Client: My target is an Activator of Hsp90 ATPase homologue 1/2-like C-terminal domain-containing protein: METIETLEFKIRIKASAEKVWSVLWNDETYKKWTGAFCEGSYAVSDWNEGDKIHFMSPNGEGMNSIIEKKTPNEYMAFKHLGEIKDFKELPIDDETKKWSGAMETYRLTVDDEFTDLVAQVDVVEKYIDYFKEAFPKGLETVKELSEK

My starting binder is this nanobody: EVQLVESGGGVVQPGRSLRLSCAASGFTLSKSFMHWVRQAPGKGLEWIGNILTYDVKQYNPSLKSLVTISRDDSTNTLYLQMNSLRAEDTAIYYCAREYPGKFYFRVNDLRFDYWGKGTLVTVSS

The predicted pose of the binder on its target:
Amino acid sequence: METIETLEFKIRIKASAEKVWSVLWNDETYKKWTGAFCEGSYAVSDWNEGDKIHFMSPNGEGMNSIIEKKTPNEYMAFKHLGEIKDFKELPIDDETKKWSGAMETYRLTVDDEFTDLVAQVDVVEKYIDYFKEAFPKGLETVKELSEK
Amino acid sequence: EVQLVESGGGVVQPGRSLRLSCAASGFTLSKSFMHWVRQAPGKGLEWIGNILTYDVKQYNPSLKSLVTISRDDSTNTLYLQMNSLRAEDTAIYYCAREYPGKFYFRVNDLRFDYWGKGTLVTVSS
Repeated sequence: METIETLEFKIRIKASAEKVWSVLWNDETYKKWTGAFCEGSYAVSDWNEGDKIHFMSPNGEGMNSIIEKKTPNEYMAFKHLGEIKDFKELPIDDETKKWSGAMETYRLTVDDEFTDLVAQVDVVEKYIDYFKEAFPKGLETVKELSEK
Repeated sequence: EVQLVESGGGVVQPGRSLRLSCAASGFTLSKSFMHWVRQAPGKGLEWIGNILTYDVKQYNPSLKSLVTISRDDSTNTLYLQMNSLRAEDTAIYYCAREYPGKFYFRVNDLRFDYWGKGTLVTVSS
């Protein structure tokens, strides 16, 4: 049985929290920084707290999630519920229940001309080493796009 | 068209080493999650290990000291180096692709979108 662990990633960005927030969650910049994980990845949502959000790969695989908390320019929390395959939500079966409810959060804190971004992500053991490589690369892209 | 072609199998004596190759076409290996899996006669599939993007590697703990996975990006070829081969290592060896998608909770390591046809390794005196 896979163990779930929460990983934390930090990066300091010389830009306003509003700018960092827009880079994180606007469609065009979202695709760029998440490309570190999956080229062409995107999200489908109305982007309000409590709304469904689908985190998608071009091949129709993805994550069925909910926006658990949204405080603009400060905090975003996603709760991951189930798998998407062939652009369709899969049932929450016994295997899915082992990880369903896993969290992914982003917090922005302003320090003078800097914004400190802290990302926390629940991850199964299989992906720990991968996230330790991919997430910093994605966050560097957020920094680059935010600082222009 | 995605294709995976394993080679390098054959009959080898116990204690020897063998390197298997997996030639990939139709996609870039370095941008994919690649796996080696084997099936011994009369047994189920056994995951050997992987090489993911950014050269992240993981191995089945029971095989970790005996195998090494590597990739040559210039030839788009995946390798499995096996050392100190034993009779129990007799199996058909497959390379397989996992699409590096947005889903990070995949618990079924053997649900891959493309598989090679396999190459037979027989460890016999």

How does it sit?

Consultant: All structures and outcomes here are predicted, with no binding measurements involved. Numbering runs sequentially along each chain. The binder's F33, L52, Y54 and V56 gather around the target's helical Y130. In the binder's CDR3 loop, F105 nestles among target M63, H80, W99 and V124, while E98 hydrogen-bonds to target Y127.

Client: What would you anticipate from a trial of Y54→A?

Consultant: A large predicted decline. The tyrosine hydrogen-bonds to the target's A36 backbone and lies against Y130, E133, A134 and K137. Alanine has neither ring nor hydroxyl, which may explain why no reliable pose emerges.

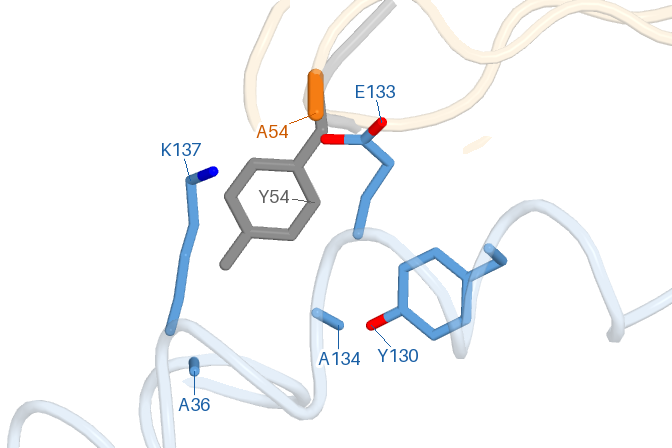
Y54→A overlaid on the earlier pose near target A36, Y130 and K137, with the old side chain gray, the new orange and target residues blue. Each close-up shows one of several predicted models, with close polar atoms joined by dashes; some don't hold up in repeat predictions, and the text doesn't count them.

Client: Would Y54→R + E98→D + F103→N + F105→S destabilise the complex?

Consultant: Yes, likely severely, leaving its placement uncertain. Three aromatic rings disappear, including both touching target M63, and the acid reaching target Y127 shortens. Lost hydrophobic burial is plausible, but no substitution is isolated.

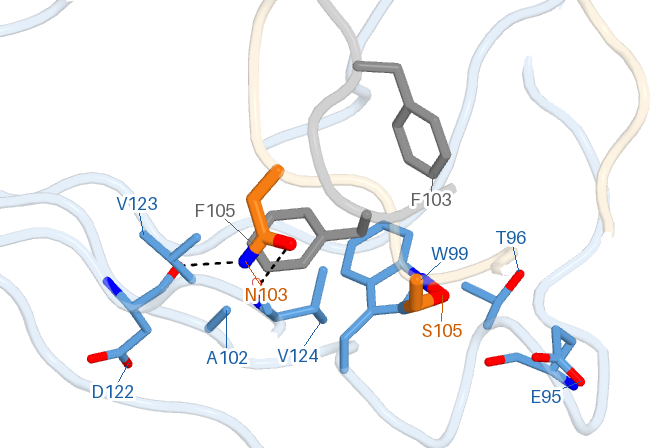
F105→S and F103→N near target W99, A102 and V124.

Client: Predict target engagement after F33→I + V56→Y + Y99→V + K102→S.

Consultant: Probably far weaker, with no dependable pose. Smaller side chains replace those meeting target Y130, S57 and F55, while tyrosine may crowd the valine's site beside target D129 and E133.

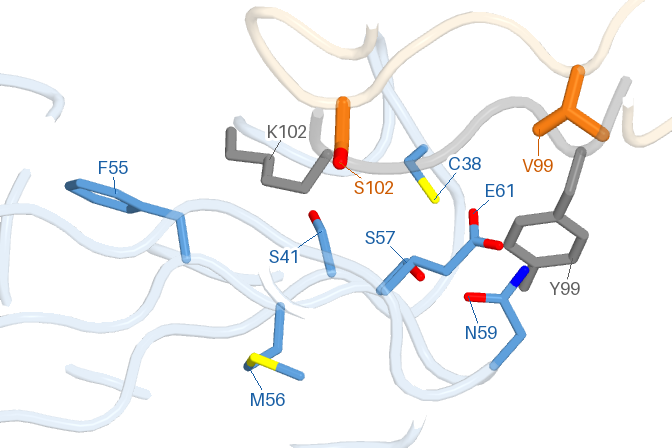
K102→S and Y99→V near target F55, S57 and N59.

Client: What outcome would you anticipate for L52→T + E98→Q?

Consultant: A steep predicted decline, without a trustworthy placement. Threonine offers target Y130 less nonpolar surface, and glutamine removes the charge from target Y127's hydrogen-bond partner. Either could matter.

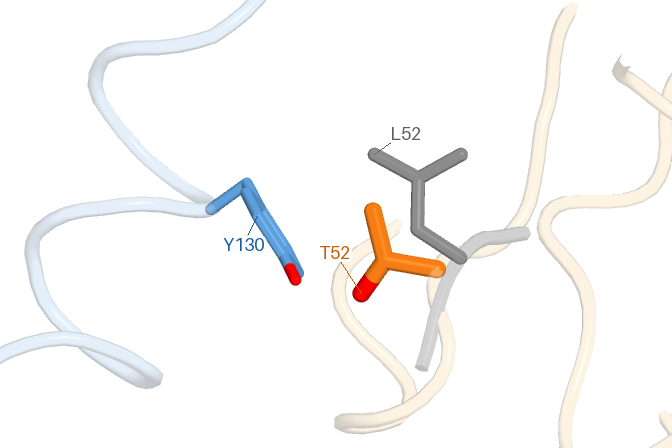
L52→T overlaid on the earlier pose beside target Y130.

Client: Would you expect K102→P to destabilise the complex?

Consultant: No, it is likely stabilised, and this becomes the running best. Lysine hydrogen-bonds to target Y30 and touches F55. Proline gives up that bond but fits against target F55, M56, S57 and G62. Its compact ring probably suits this strand surface and may stiffen the loop.

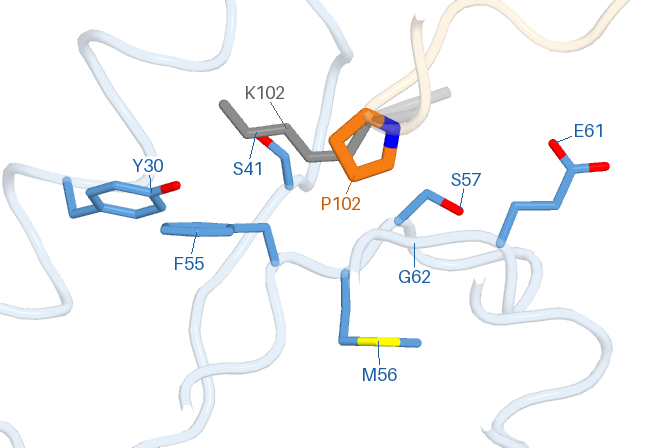
K102→P near target Y30, F55, M56, S57 and G62.

Client: How would Y54→G + V56→L + D109→P + R111→N affect engagement?

Consultant: It is probably much weaker. Glycine abandons the tyrosine's helix contacts, leucine only grazes target D129, and asparagine loses a salt bridge to target E83. Binder position 109 has no stable contact in either design. The emptied tyrosine site echoes the alanine trial, though other losses may contribute.

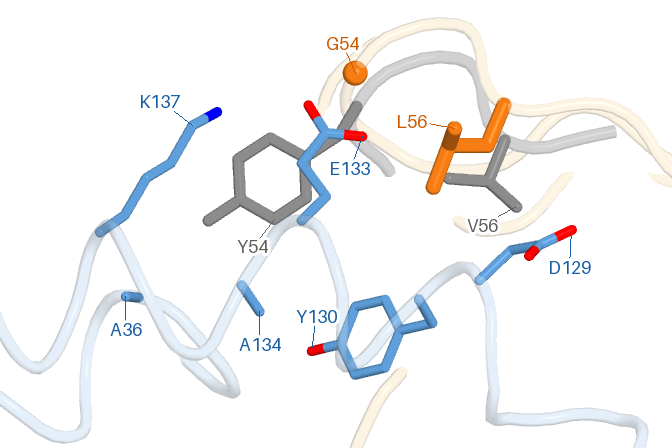
Y54→G and V56→L near target A36, D129, Y130 and E133.

Client: If you tried F33→V + P100→M, what would you anticipate?

Consultant: A large predicted decline, with no convincing pose. Valine removes a ring resting on target Y127 and Y130. Binder P100 only brushes the target, so replacing it might matter through loop shape or crowding.

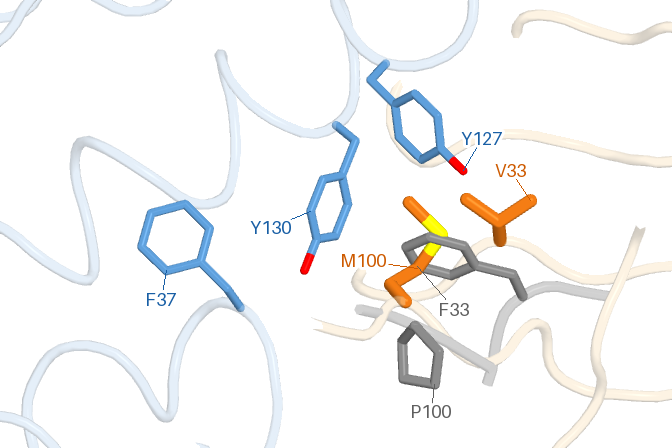
P100→M and F33→V near target F37, Y127 and Y130.

Client: Would T53→R + Y104→W destabilise the complex?

Consultant: No, it is likely stabilised, and both join the running best. Threonine scarcely reaches target Y130, whereas arginine lies against it and donates hydrogen bonds to the target's G35 and A36 backbone. Tryptophan keeps the contacts with target Y127, Y130 and F131 and adds F37. Either substitution could supply the gain.

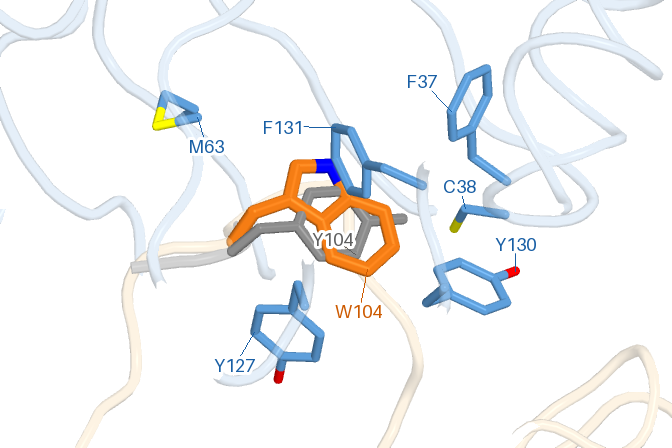
Y104→W among target F37, Y127, Y130 and F131.

Client: What would you anticipate from Y54→H?

Consultant: A predicted decline. Histidine preserves the bond to target A36 and most of the packing, but loses target E133. The smaller ring apparently fills this site less well.

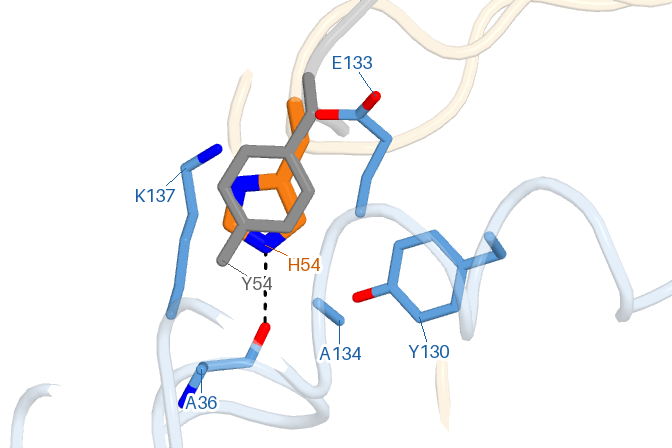
Y54→H near target A36, Y130, E133 and K137.

Client: Would L52→F + R53→M + F105→R + R111→K destabilise the complex?

Consultant: Yes, likely greatly, and the pose shifts. Methionine cannot make arginine's hydrogen bonds to the target backbone. Binder R105 pairs with target E104 but leaves target W99, A102 and V124, suggesting that charge poorly replaces nonpolar packing here. Binder F52 adds target Y127, and K111 keeps the bridge to target E83.

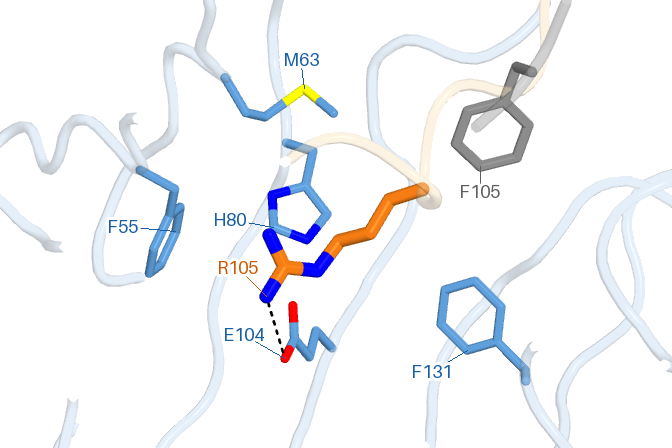
F105→R near target M63, H80 and E104, with the old binder overlaid on the new pose.

Client: Predict engagement after R53→S + G101→Q + P102→I + F103→L.

Consultant: Probably weaker. Serine loses the bonds to target G35 and A36, and isoleucine loses target M56, while leucine keeps phenylalanine's partners. Glutamine gains a hydrogen bond to target Y127, but binder E98 loses its links to target K126 and Y127. The losses seem to outweigh the gains.

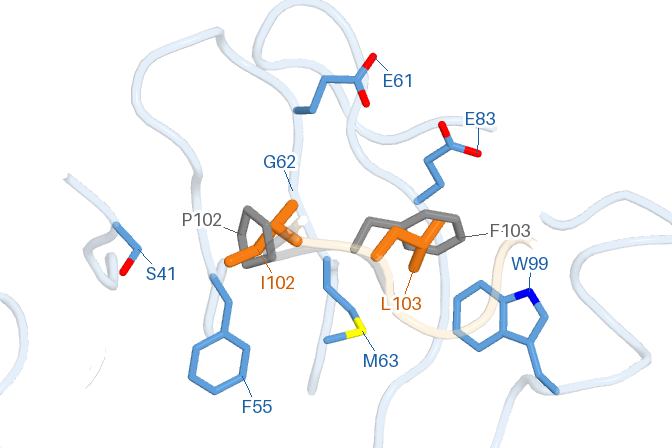
P102→I and F103→L near target F55, G62, M63 and W99.

Client: What outcome would you anticipate for K31→N + S32→F?

Consultant: Essentially no predicted change, so neither is kept. A hydrogen bond replaces the salt bridge to target E39, and binder position 32 finds no lasting partner either way. New contacts from binder Y99 may offset those its E98 loses.

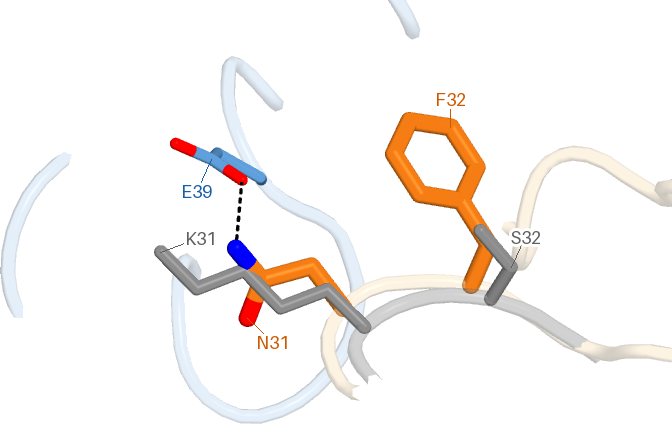
K31→N and S32→F with target E39.

Client: Would W104→Y + V107→T + N108→D + D109→Y destabilise the complex?

Consultant: No, it is likely stabilised, and all four enter the running best. The restored tyrosine stays among the target's aromatics and hydrogen-bonds to its F37 backbone. Threonine retains target V124. Previously unengaged, binder positions 108 and 109 now meet target K126, through a backbone hydrogen bond and tyrosine packing respectively. Their individual contributions cannot be separated.

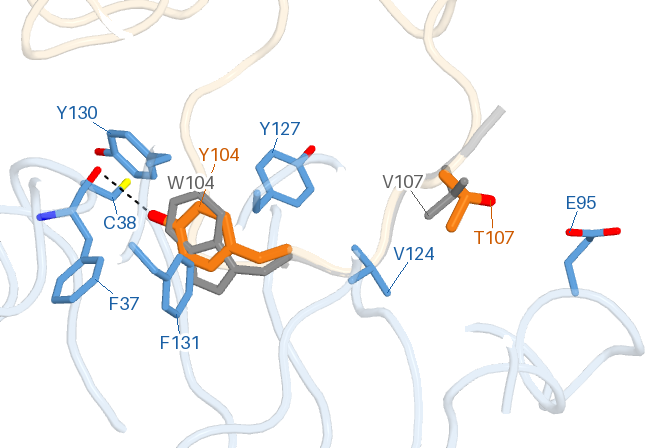
W104→Y and V107→T near target F37, V124, Y127 and F131.

Client: Predict the consequence of F103→T for engagement.

Consultant: Probably weaker engagement. Threonine gains a hydrogen bond to the target's G62 backbone and keeps E83, but loses M63 and W99. A polar bond apparently cannot repay that hydrophobic contact.

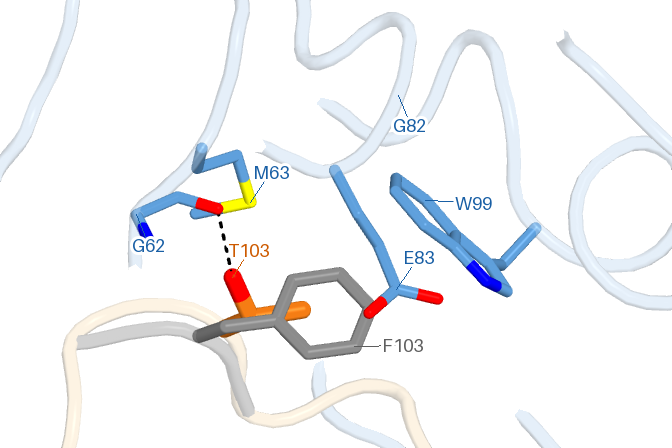
F103→T near target G62, M63, E83 and W99.

Client: If you tried F33→M, what would you anticipate?

Consultant: A predicted decline. Methionine still touches target Y127 and Y130, so its partners alone don't explain this. A flat ring may fit them better or support its neighbours, since binder R53 and Y99 both lose contacts.

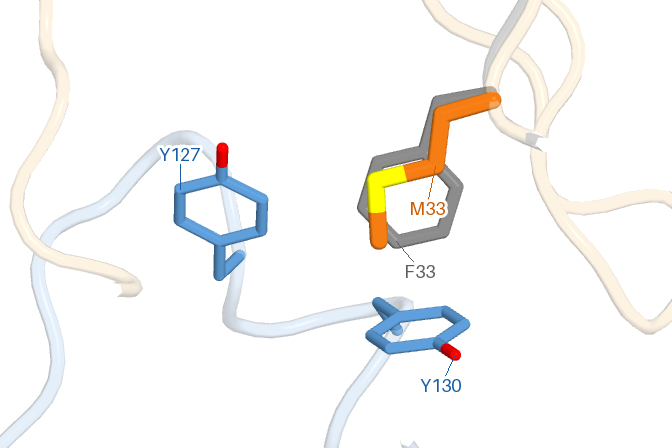
F33→M beside target Y127 and Y130.

Client: Would Q58→Y + G101→P + Y104→F + R106→Q destabilise the complex?

Consultant: Yes, likely by a wide margin. Lacking the hydroxyl, binder F104 loses the bond to target F37 and trades target Y127, Y130 and F131 for H80. Glutamine forfeits the salt bridge to target E61. Both are plausible causes, as binder position 58 keeps its bond and 101 remains marginal, though proline could also reshape the loop.

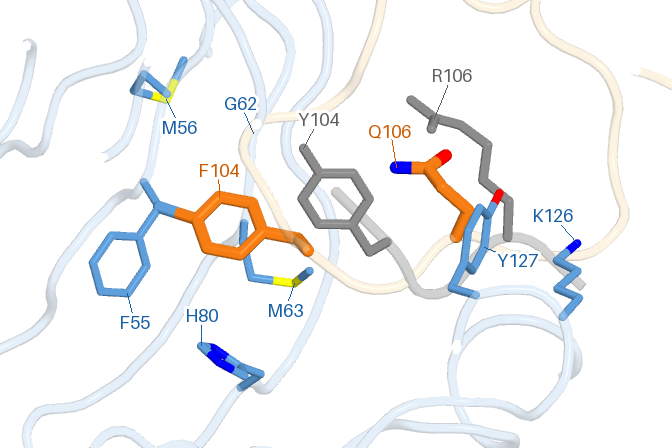
Y104→F and R106→Q near target H80, K126 and Y127.

Client: Predict engagement after K31→Y + R53→M + Y54→M + Y109→E.

Consultant: Probably far weaker, with no credible pose. These remove the charge pairing with target E39, the groups bonding to the target's G35 to F37 backbone, and the ring against target K126. The damage may well be shared.

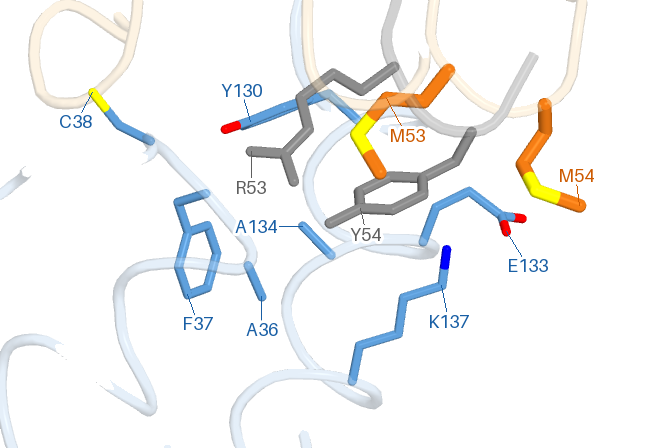
R53→M and Y54→M near target A36, F37, Y130 and E133.

Client: Which design comes out best overall?

Consultant: The one carrying T53→R + K102→P + V107→T + N108→D + D109→Y, with position 104 back to tyrosine. It is predicted to bind far better than the start, with a confidently modelled interface: EVQLVESGGGVVQPGRSLRLSCAASGFTLSKSFMHWVRQAPGKGLEWIGNILRYDVKQYNPSLKSLVTISRDDSTNTLYLQMNSLRAEDTAIYYCAREYPGPFYFRTDYLRFDYWGKGTLVTVSS

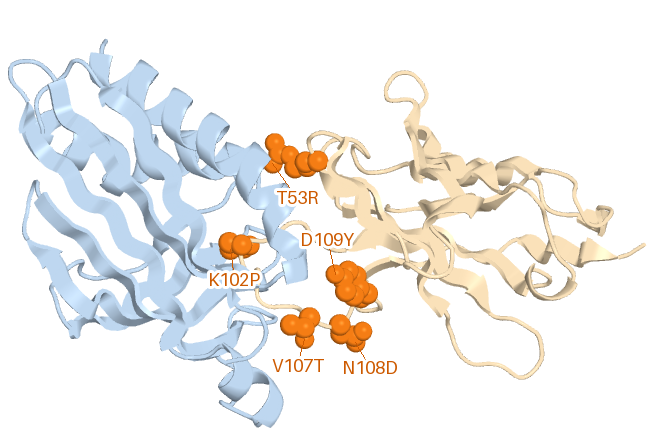
The final complex, with the target pale blue, the binder pale orange and side chains differing from the start as orange spheres.

Client: What does this target want from a binder?

Consultant: The predictions favor aromatic packing bordered by hydrogen bonds to the target's backbone. Single substitutions give the clearest support: binder Y54 and F33 around target Y130, F103 against target M63 and W99, and compact P102 on the target's F55 strand.

Grouped substitutions suggest, less certainly, binder R53 and Y104 for backbone bonds, F105 for nonpolar packing, Y109 against target K126, and E98 and R106 opposite target K126 and E61 respectively. The predictions disfavor shrinking the central rings or trading their packing for polar contacts, even when a new hydrogen bond or salt bridge forms.